# Side-chain replacements in a minibinder for a Rhizobium MmcQ/YjbR protein

The target is an MmcQ/YjbR family DNA-binding protein from Rhizobium.

Target sequence: MTDEDLISLALCLPEAAENSHFGTRDFRVRGKIFMTLPGPDFCVVKLTPDQQQMALATMPGDIMAVPGGWGLKGFARLFHHDADHETIRSLVQRAWRNVAPKSMALPEGSAPCRLRRSAANRPHNPRNRRARHHSR

Starting binder: QYKFKDDNGEEVSLDEFLFMLAQAFPGDPAAAVREFRRRVPGESISREHKRKIVRYFEEYLRSMEEQGYPPEAIREFKRELRKLKRFFFFSQ

Modelled complex:
Amino acid sequence: MTDEDLISLALCLPEAAENSHFGTRDFRVRGKIFMTLPGPDFCVVKLTPDQQQMALATMPGDIMAVPGGWGLKGFARLFHHDADHETIRSLVQRAWRNVAPKSMALPEGSAPCRLRRSAANRPHNPRNRRARHHSR
Amino acid sequence: QYKFKDDNGEEVSLDEFLFMLAQAFPGDPAAAVREFRRRVPGESISREHKRKIVRYFEEYLRSMEEQGYPPEAIREFKRELRKLKRFFFFSQ
């Protein structure tokens, strides 16, 4: 799954919005992060610890725990370029579900999603020299 | 208390700020420690928060060791963590 497809998938979720931190793209619902895109090699999804353990057991090589205390809370790196597309969709939807209010429904989360307008209207050009600059 | 903020100026918790910072440097964890020290004034952070921040980075280091990060990456992270501790507790 390309980064563009992943971003579209995330932004199709109800009230999902793109933001950033230190030049790293993130995806939030009601101000809470459910997914980040730190680089082209993987994204990070907010799973529960039980969901993370299941994913680590069933899809070795596609997922790993985030280092540190956040990995213990269920955050996981997902190598979305090579992983199965239905698996990626399921995990991104679960991450959104873990963060979103329970009253917020997920009406069409299994269908392929077209590019959504909310991210396209915001320029992503960073003006700072921090983490988004060259890796040096 | 010092207010941690994201790129849009929205207030975030310390835990969220540390997560965001670590995610920005996936290939260079020591850079996350350096960037924290560069951005956040030590005198504006409570002793409790200083302790939490150090503990967070110590837990991160332990995960790097368990996950088999290269020895030079671990050494550089340890070096930057020592600098952060000095910044927090010696330059006060």

Every structure and every change in binding described here is a computed prediction, not a measurement.

## F19T

Q: How does F19T change binding?

A: It erodes predicted binding. F19, in the binder's first helix, rests against the target's T36, V44, W70 and F75. With threonine, the binder cannot be placed reliably. A short, polar side chain probably leaves this largely hydrophobic patch unfilled.

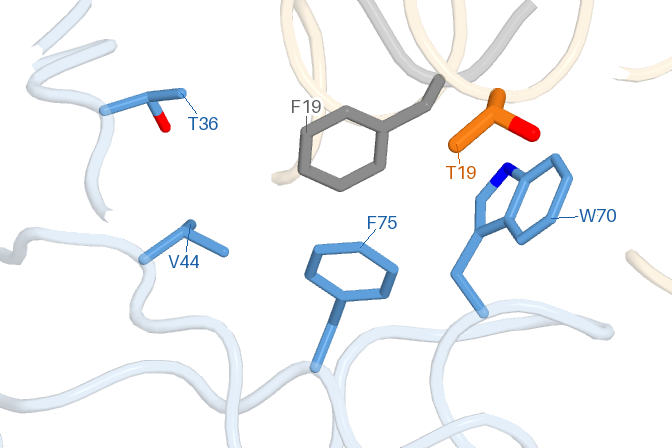
F19T beside target T36, V44, W70 and F75, with the old side chain gray, the new one orange and target residues blue. Each close-up shows one of several predicted models, with close polar atoms joined by dashes; a bond that most other predictions lack is treated as absent in the text.

## P26A/E59M

Q: Would the P26A/E59M variant bind less well than the parent sequence?

A: No, it is predicted to bind better, and becomes the new parent sequence. In the binder's third helix, E59 only grazes target G68 and G69, whereas methionine settles against G68. Glycine's exposed backbone may suit a flexible, nonpolar neighbor. The binder's loop residue P26 leans on target F42, which alanine merely brushes. Neither replacement is tested alone, so the credit cannot be divided.

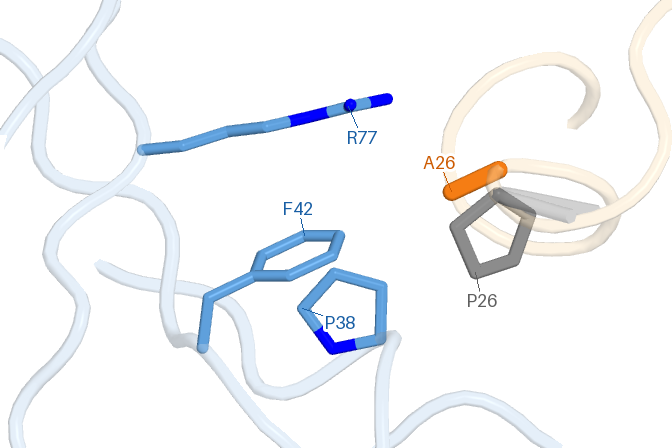
P26A with target P38, F42 and R77.

## Y60W

Q: What does Y60W do to binding?

A: Decline, and a large one, in the prediction. Y60, in the binder's third helix, lies against target P67, a favorable pairing of an aromatic ring with proline. Tryptophan finds no lasting contact, and the binder's S63 loses its packing against P67 too. The larger ring system may not fit here.

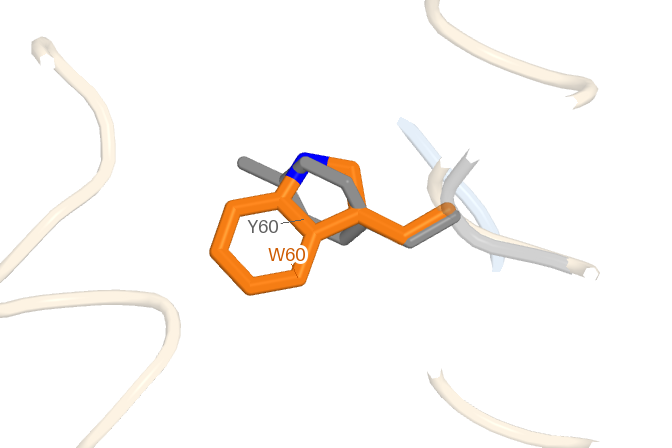
Y60W, with the old binder laid onto the new pose and no target residue near enough to draw.

## A24N

Q: Is A24N worth making?

A: Probably not; binding is predicted to fall sharply. A24, in the binder's first helix, sits by target F22. The asparagine variant has no dependable placement, perhaps because a larger, polar group crowds that ring.

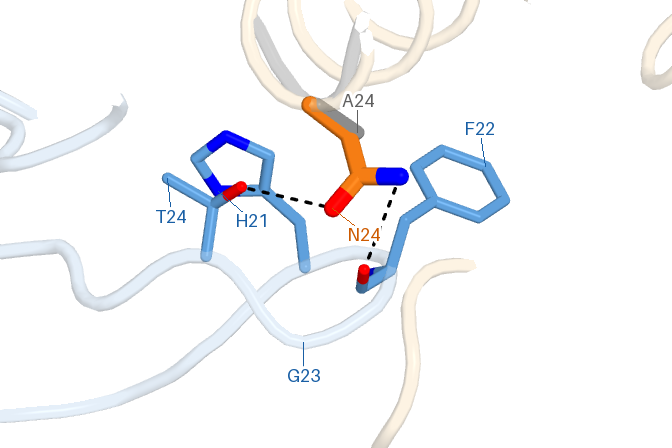
A24N with target H21, F22, G23 and T24.

## M20I

Q: Briefly, what effect does M20I have?

A: It weakens predicted binding. Methionine and isoleucine at this first-helix position both touch target H21, F22 and I33, so the contacts do not explain the loss. Methionine's flexible, unbranched chain may simply fit more closely.

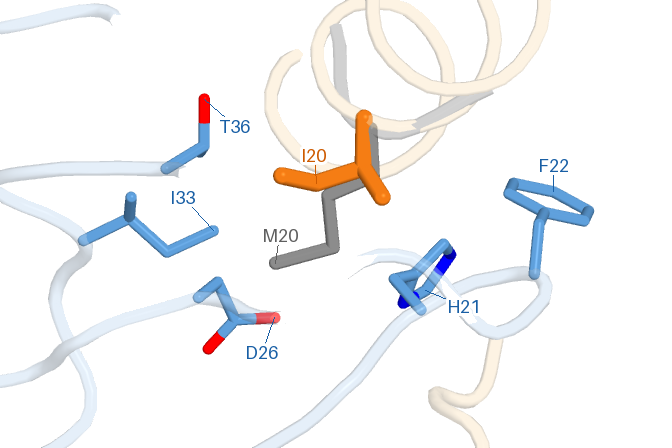
M20I with target H21, F22 and I33, the old binder laid onto the new pose.

## K5R/F19Y

Q: Would K5R/F19Y bind less well than the parent sequence?

A: Yes, far less well, by prediction. The binder's loop residue K5 has no regular partner, while its F19 meets target T36, W70 and F75. The variant's placement is uncertain. Burying tyrosine's hydroxyl could be costly, though K5R cannot be excluded as a cause.

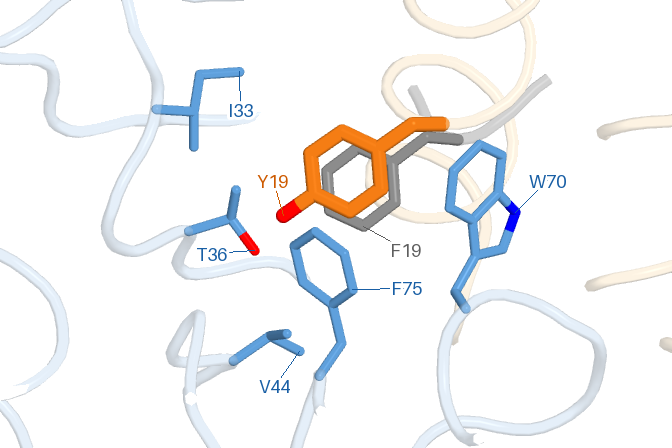
F19Y with target T36, V44, W70 and F75.

## F17P

Q: What verdict describes binding after F17P?

A: Decline, predicted to be steep. F17 presses against target F22, and the proline variant yields no trustworthy complex. Proline removes the aromatic contact and lacks a backbone NH, so it may also distort the binder's first helix.

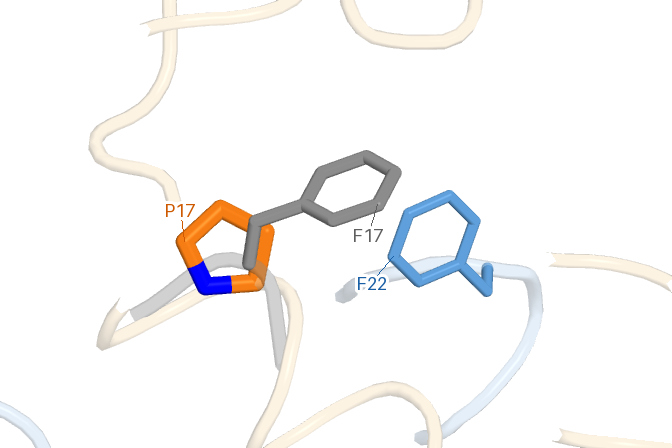
F17P with target F22, the variant laid onto the earlier design's pose.

## M59S

Q: How about M59S: is it worth it?

A: Probably not; a large loss of binding is expected. The binder's M59 covers target G68, and with serine no convincing arrangement emerges. Serine is shorter than both methionine and the original glutamate, which suggests that reach matters here.

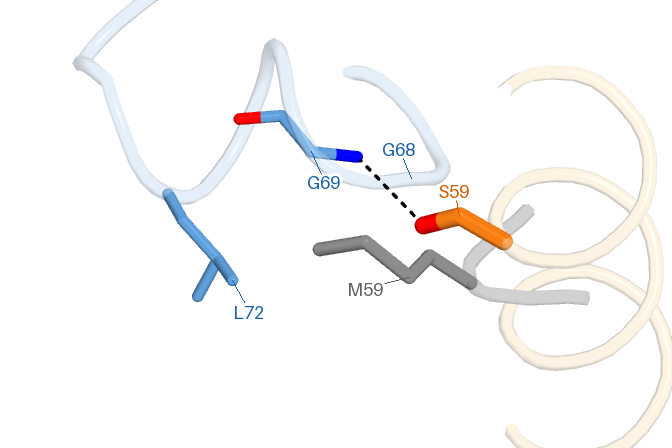
M59S with target G68, G69 and L72.

## S63T

Q: In short, how does S63T alter binding?

A: It greatly erodes predicted binding. S63, in the binder's third helix, nestles against target P67 and hydrogen-bonds to the G68 backbone. Threonine keeps a hydroxyl, yet the binder's position becomes unclear. There may be no room for the extra methyl group.

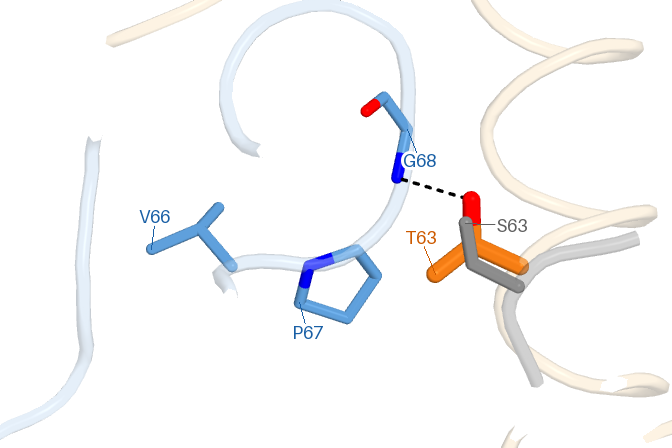
S63T with target V66, P67 and G68.

## R39Y/Y60F

Q: Would R39Y/Y60F bind less well than the parent sequence?

A: Yes, much less well in the model. R39 reaches from the binder's second helix to target F22, and the binder's Y60 meets target P67. The variant cannot be positioned with confidence. It gives up a long, charged side chain and a hydroxyl at once, and either could matter.

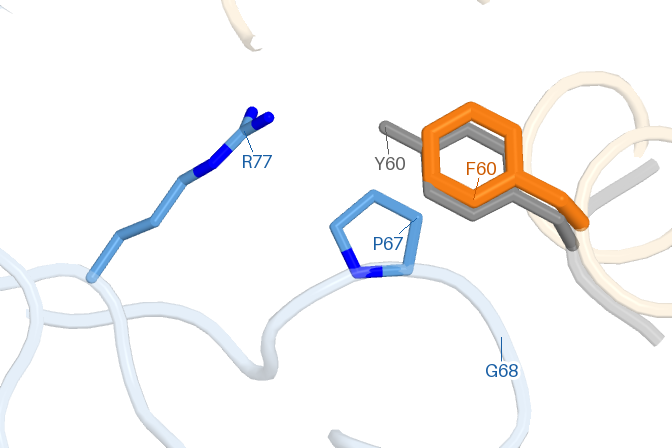
Y60F with target P67, G68 and R77.

## F17M/S63W

Q: What follows from F17M/S63W?

A: Decline, and the predicted drop is large. The parent sequence holds target F22 with F17, and target P67 and G68 with S63. The variant has no reliable bound arrangement. Tryptophan is bulky for a site that seems too tight for threonine, but losing the ring at 17 may also contribute.

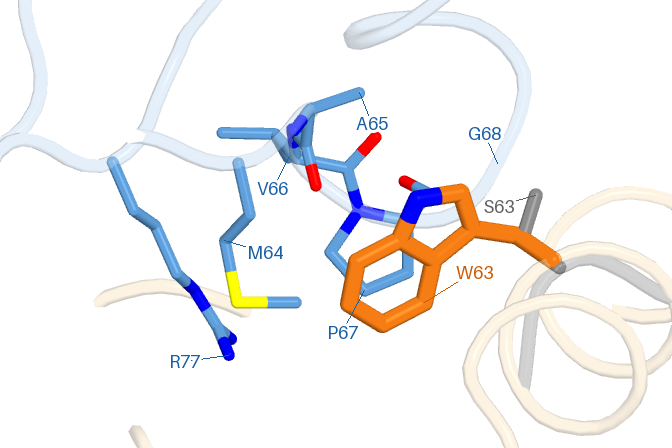
S63W with target V66, P67 and G68, the variant laid onto the earlier design's pose.

## N8K

Q: Is N8K a worthwhile replacement?

A: Probably, yes. A gain in binding is predicted, and this variant becomes the parent sequence. The binder's loop residue N8 hydrogen-bonds to N19 on a target strand. Lysine keeps that bond and adds bonds to the side chain and backbone of target S20, probably thanks to its longer reach.

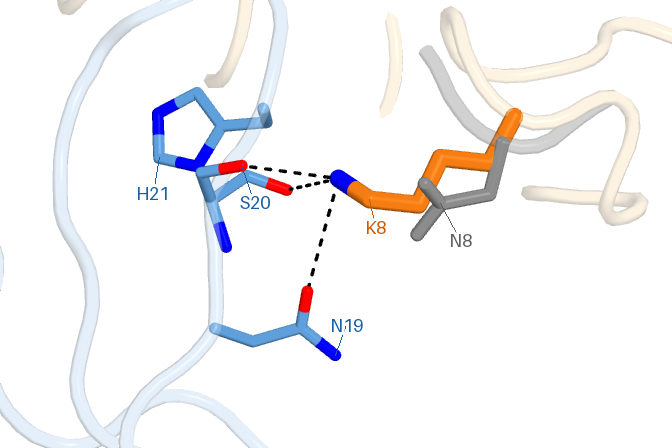
N8K with target N19, S20 and H21.

## A24Y

Q: Put briefly, what does A24Y do to binding?

A: It cuts predicted binding sharply. The binder's A24 only skims target H21, F22 and T24. Tyrosine lies against F22 and gains a backbone hydrogen bond with target R130, so the contacts alone do not account for the loss. As with asparagine, extra bulk may disturb a close fit.

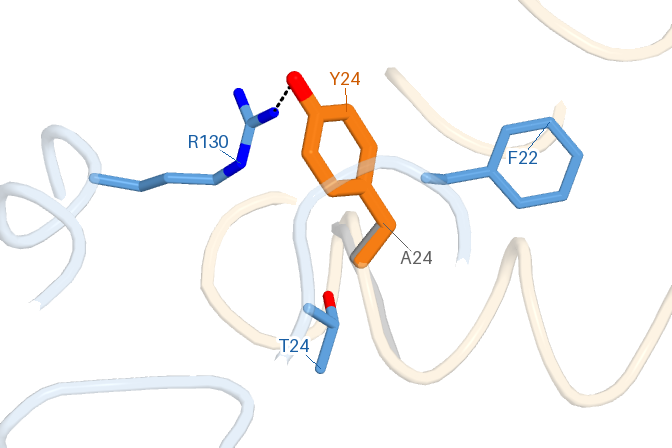
A24Y with target F22, T24 and R130, the old binder laid onto the new pose.

## F19L/R39S

Q: Would F19L/R39S bind less well than the parent sequence?

A: Yes, the prediction is far weaker binding. The binder's F19 meets target T36, W70 and F75, and its R39 meets target F22. The variant finds no credible placement. Leucine lacks the flat ring and serine lacks the reach, but their effects cannot be separated.

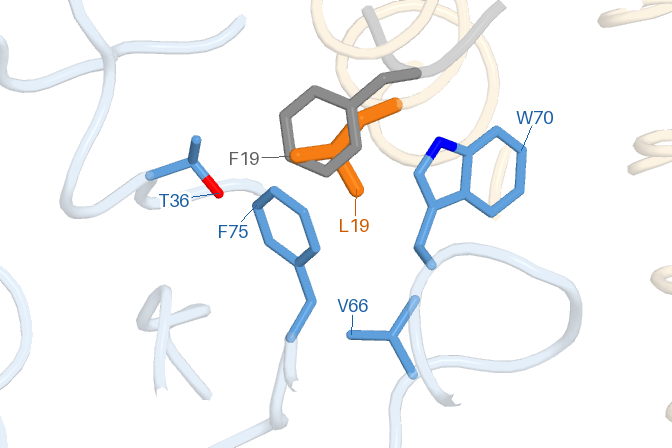
F19L with target T36, V66, W70 and F75.

## A24V/Y60F

Q: Which verdict sums up binding for A24V/Y60F?

A: Decline, according to the prediction. The binder's V24 contacts target F22 more fully than alanine does, but its L21 loses hold of that ring. F60 keeps tyrosine's contact with target P67 and adds G68. Crowding at 24 would fit the earlier variants, although the missing hydroxyl at 60 could also be responsible.

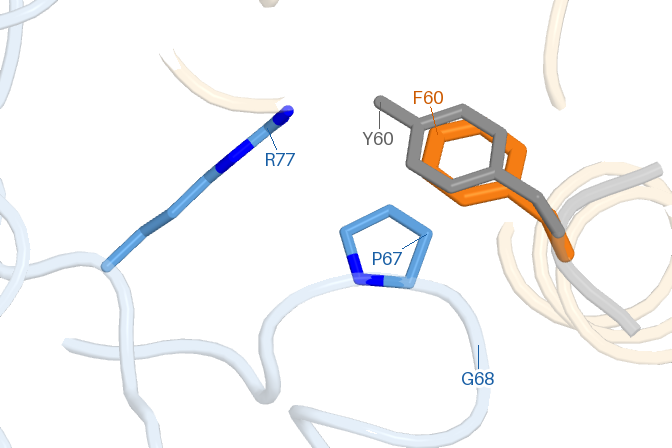
Y60F with target P67, G68 and R77.

## A22L

Q: And is A22L worth making?

A: Probably, yes. A large gain in binding is predicted, and the replacement is kept. A22, in the binder's first helix, makes no consistent contact, whereas leucine reaches target W70 and plausibly fills a hydrophobic gap beside its ring. The binder's D15 also gains a hydrogen bond to W70 and a salt bridge to target K73, while its Q23 now touches target P38.

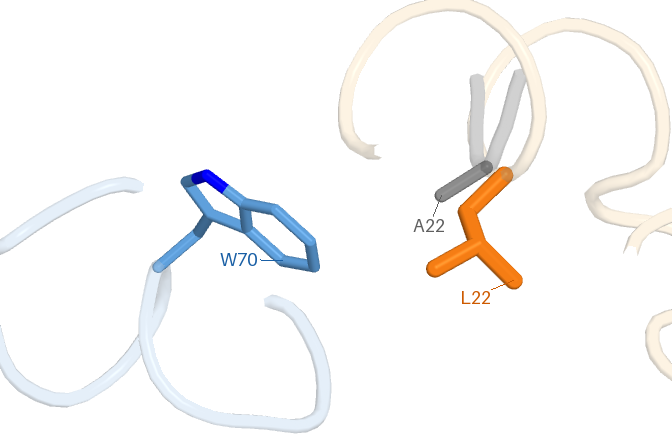
A22L with target W70.

## What this target wants from a binder

The best design carries N8K/A22L/P26A/E59M. It is predicted to bind far better than the starting binder, with a confidently modelled interface.

Final binder: QYKFKDDKGEEVSLDEFLFMLLQAFAGDPAAAVREFRRRVPGESISREHKRKIVRYFEMYLRSMEEQGYPPEAIREFKRELRKLKRFFFFSQ

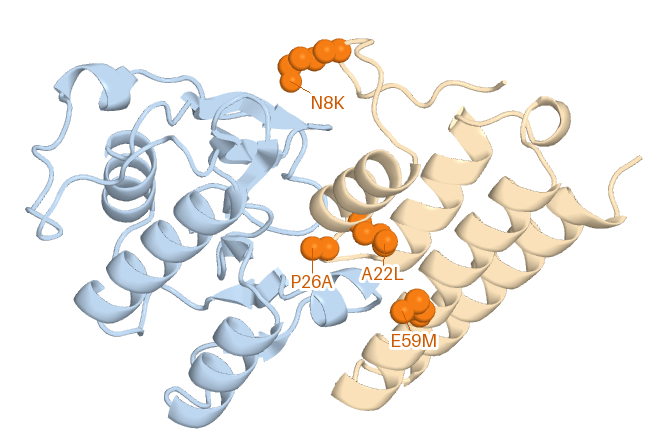
The whole final complex, with the target pale blue, the binder pale orange and side chains that differ from the start as orange spheres.

Q: Which positions carry the interface, and what does each need?

A: The predictions favor enclosing two aromatic residues of the target. Target W70 is surrounded by the binder's D15, L18, F19, L22 and Y56, with phenylalanine preferred at 19, leucine at 22, and the acid at 15 pairing with target K73. Target F22 is held by the binder's D7, F17, M20, L21 and R39, with unbranched methionine preferred to isoleucine at 20.

Along target P67, G68 and G69, the predictions favor a long, nonpolar side chain at binder position 59, tyrosine at 60 and a small hydrogen-bonding serine at 63. Lysine at binder position 8 supplies polar contacts with target S20.

Q: What should a designer avoid?

A: The predictions disfavor anything tried that is larger than alanine at 24 or serine at 63, along with proline at 17, serine at 59 and tryptophan at 60. Every variant that replaces F19 or R39 also fares worse, though R39 is only changed in pairs. Added contacts alone do not ensure better predicted binding: bulk appears to help in an open gap, as at 22, and to hurt where the fit is already close.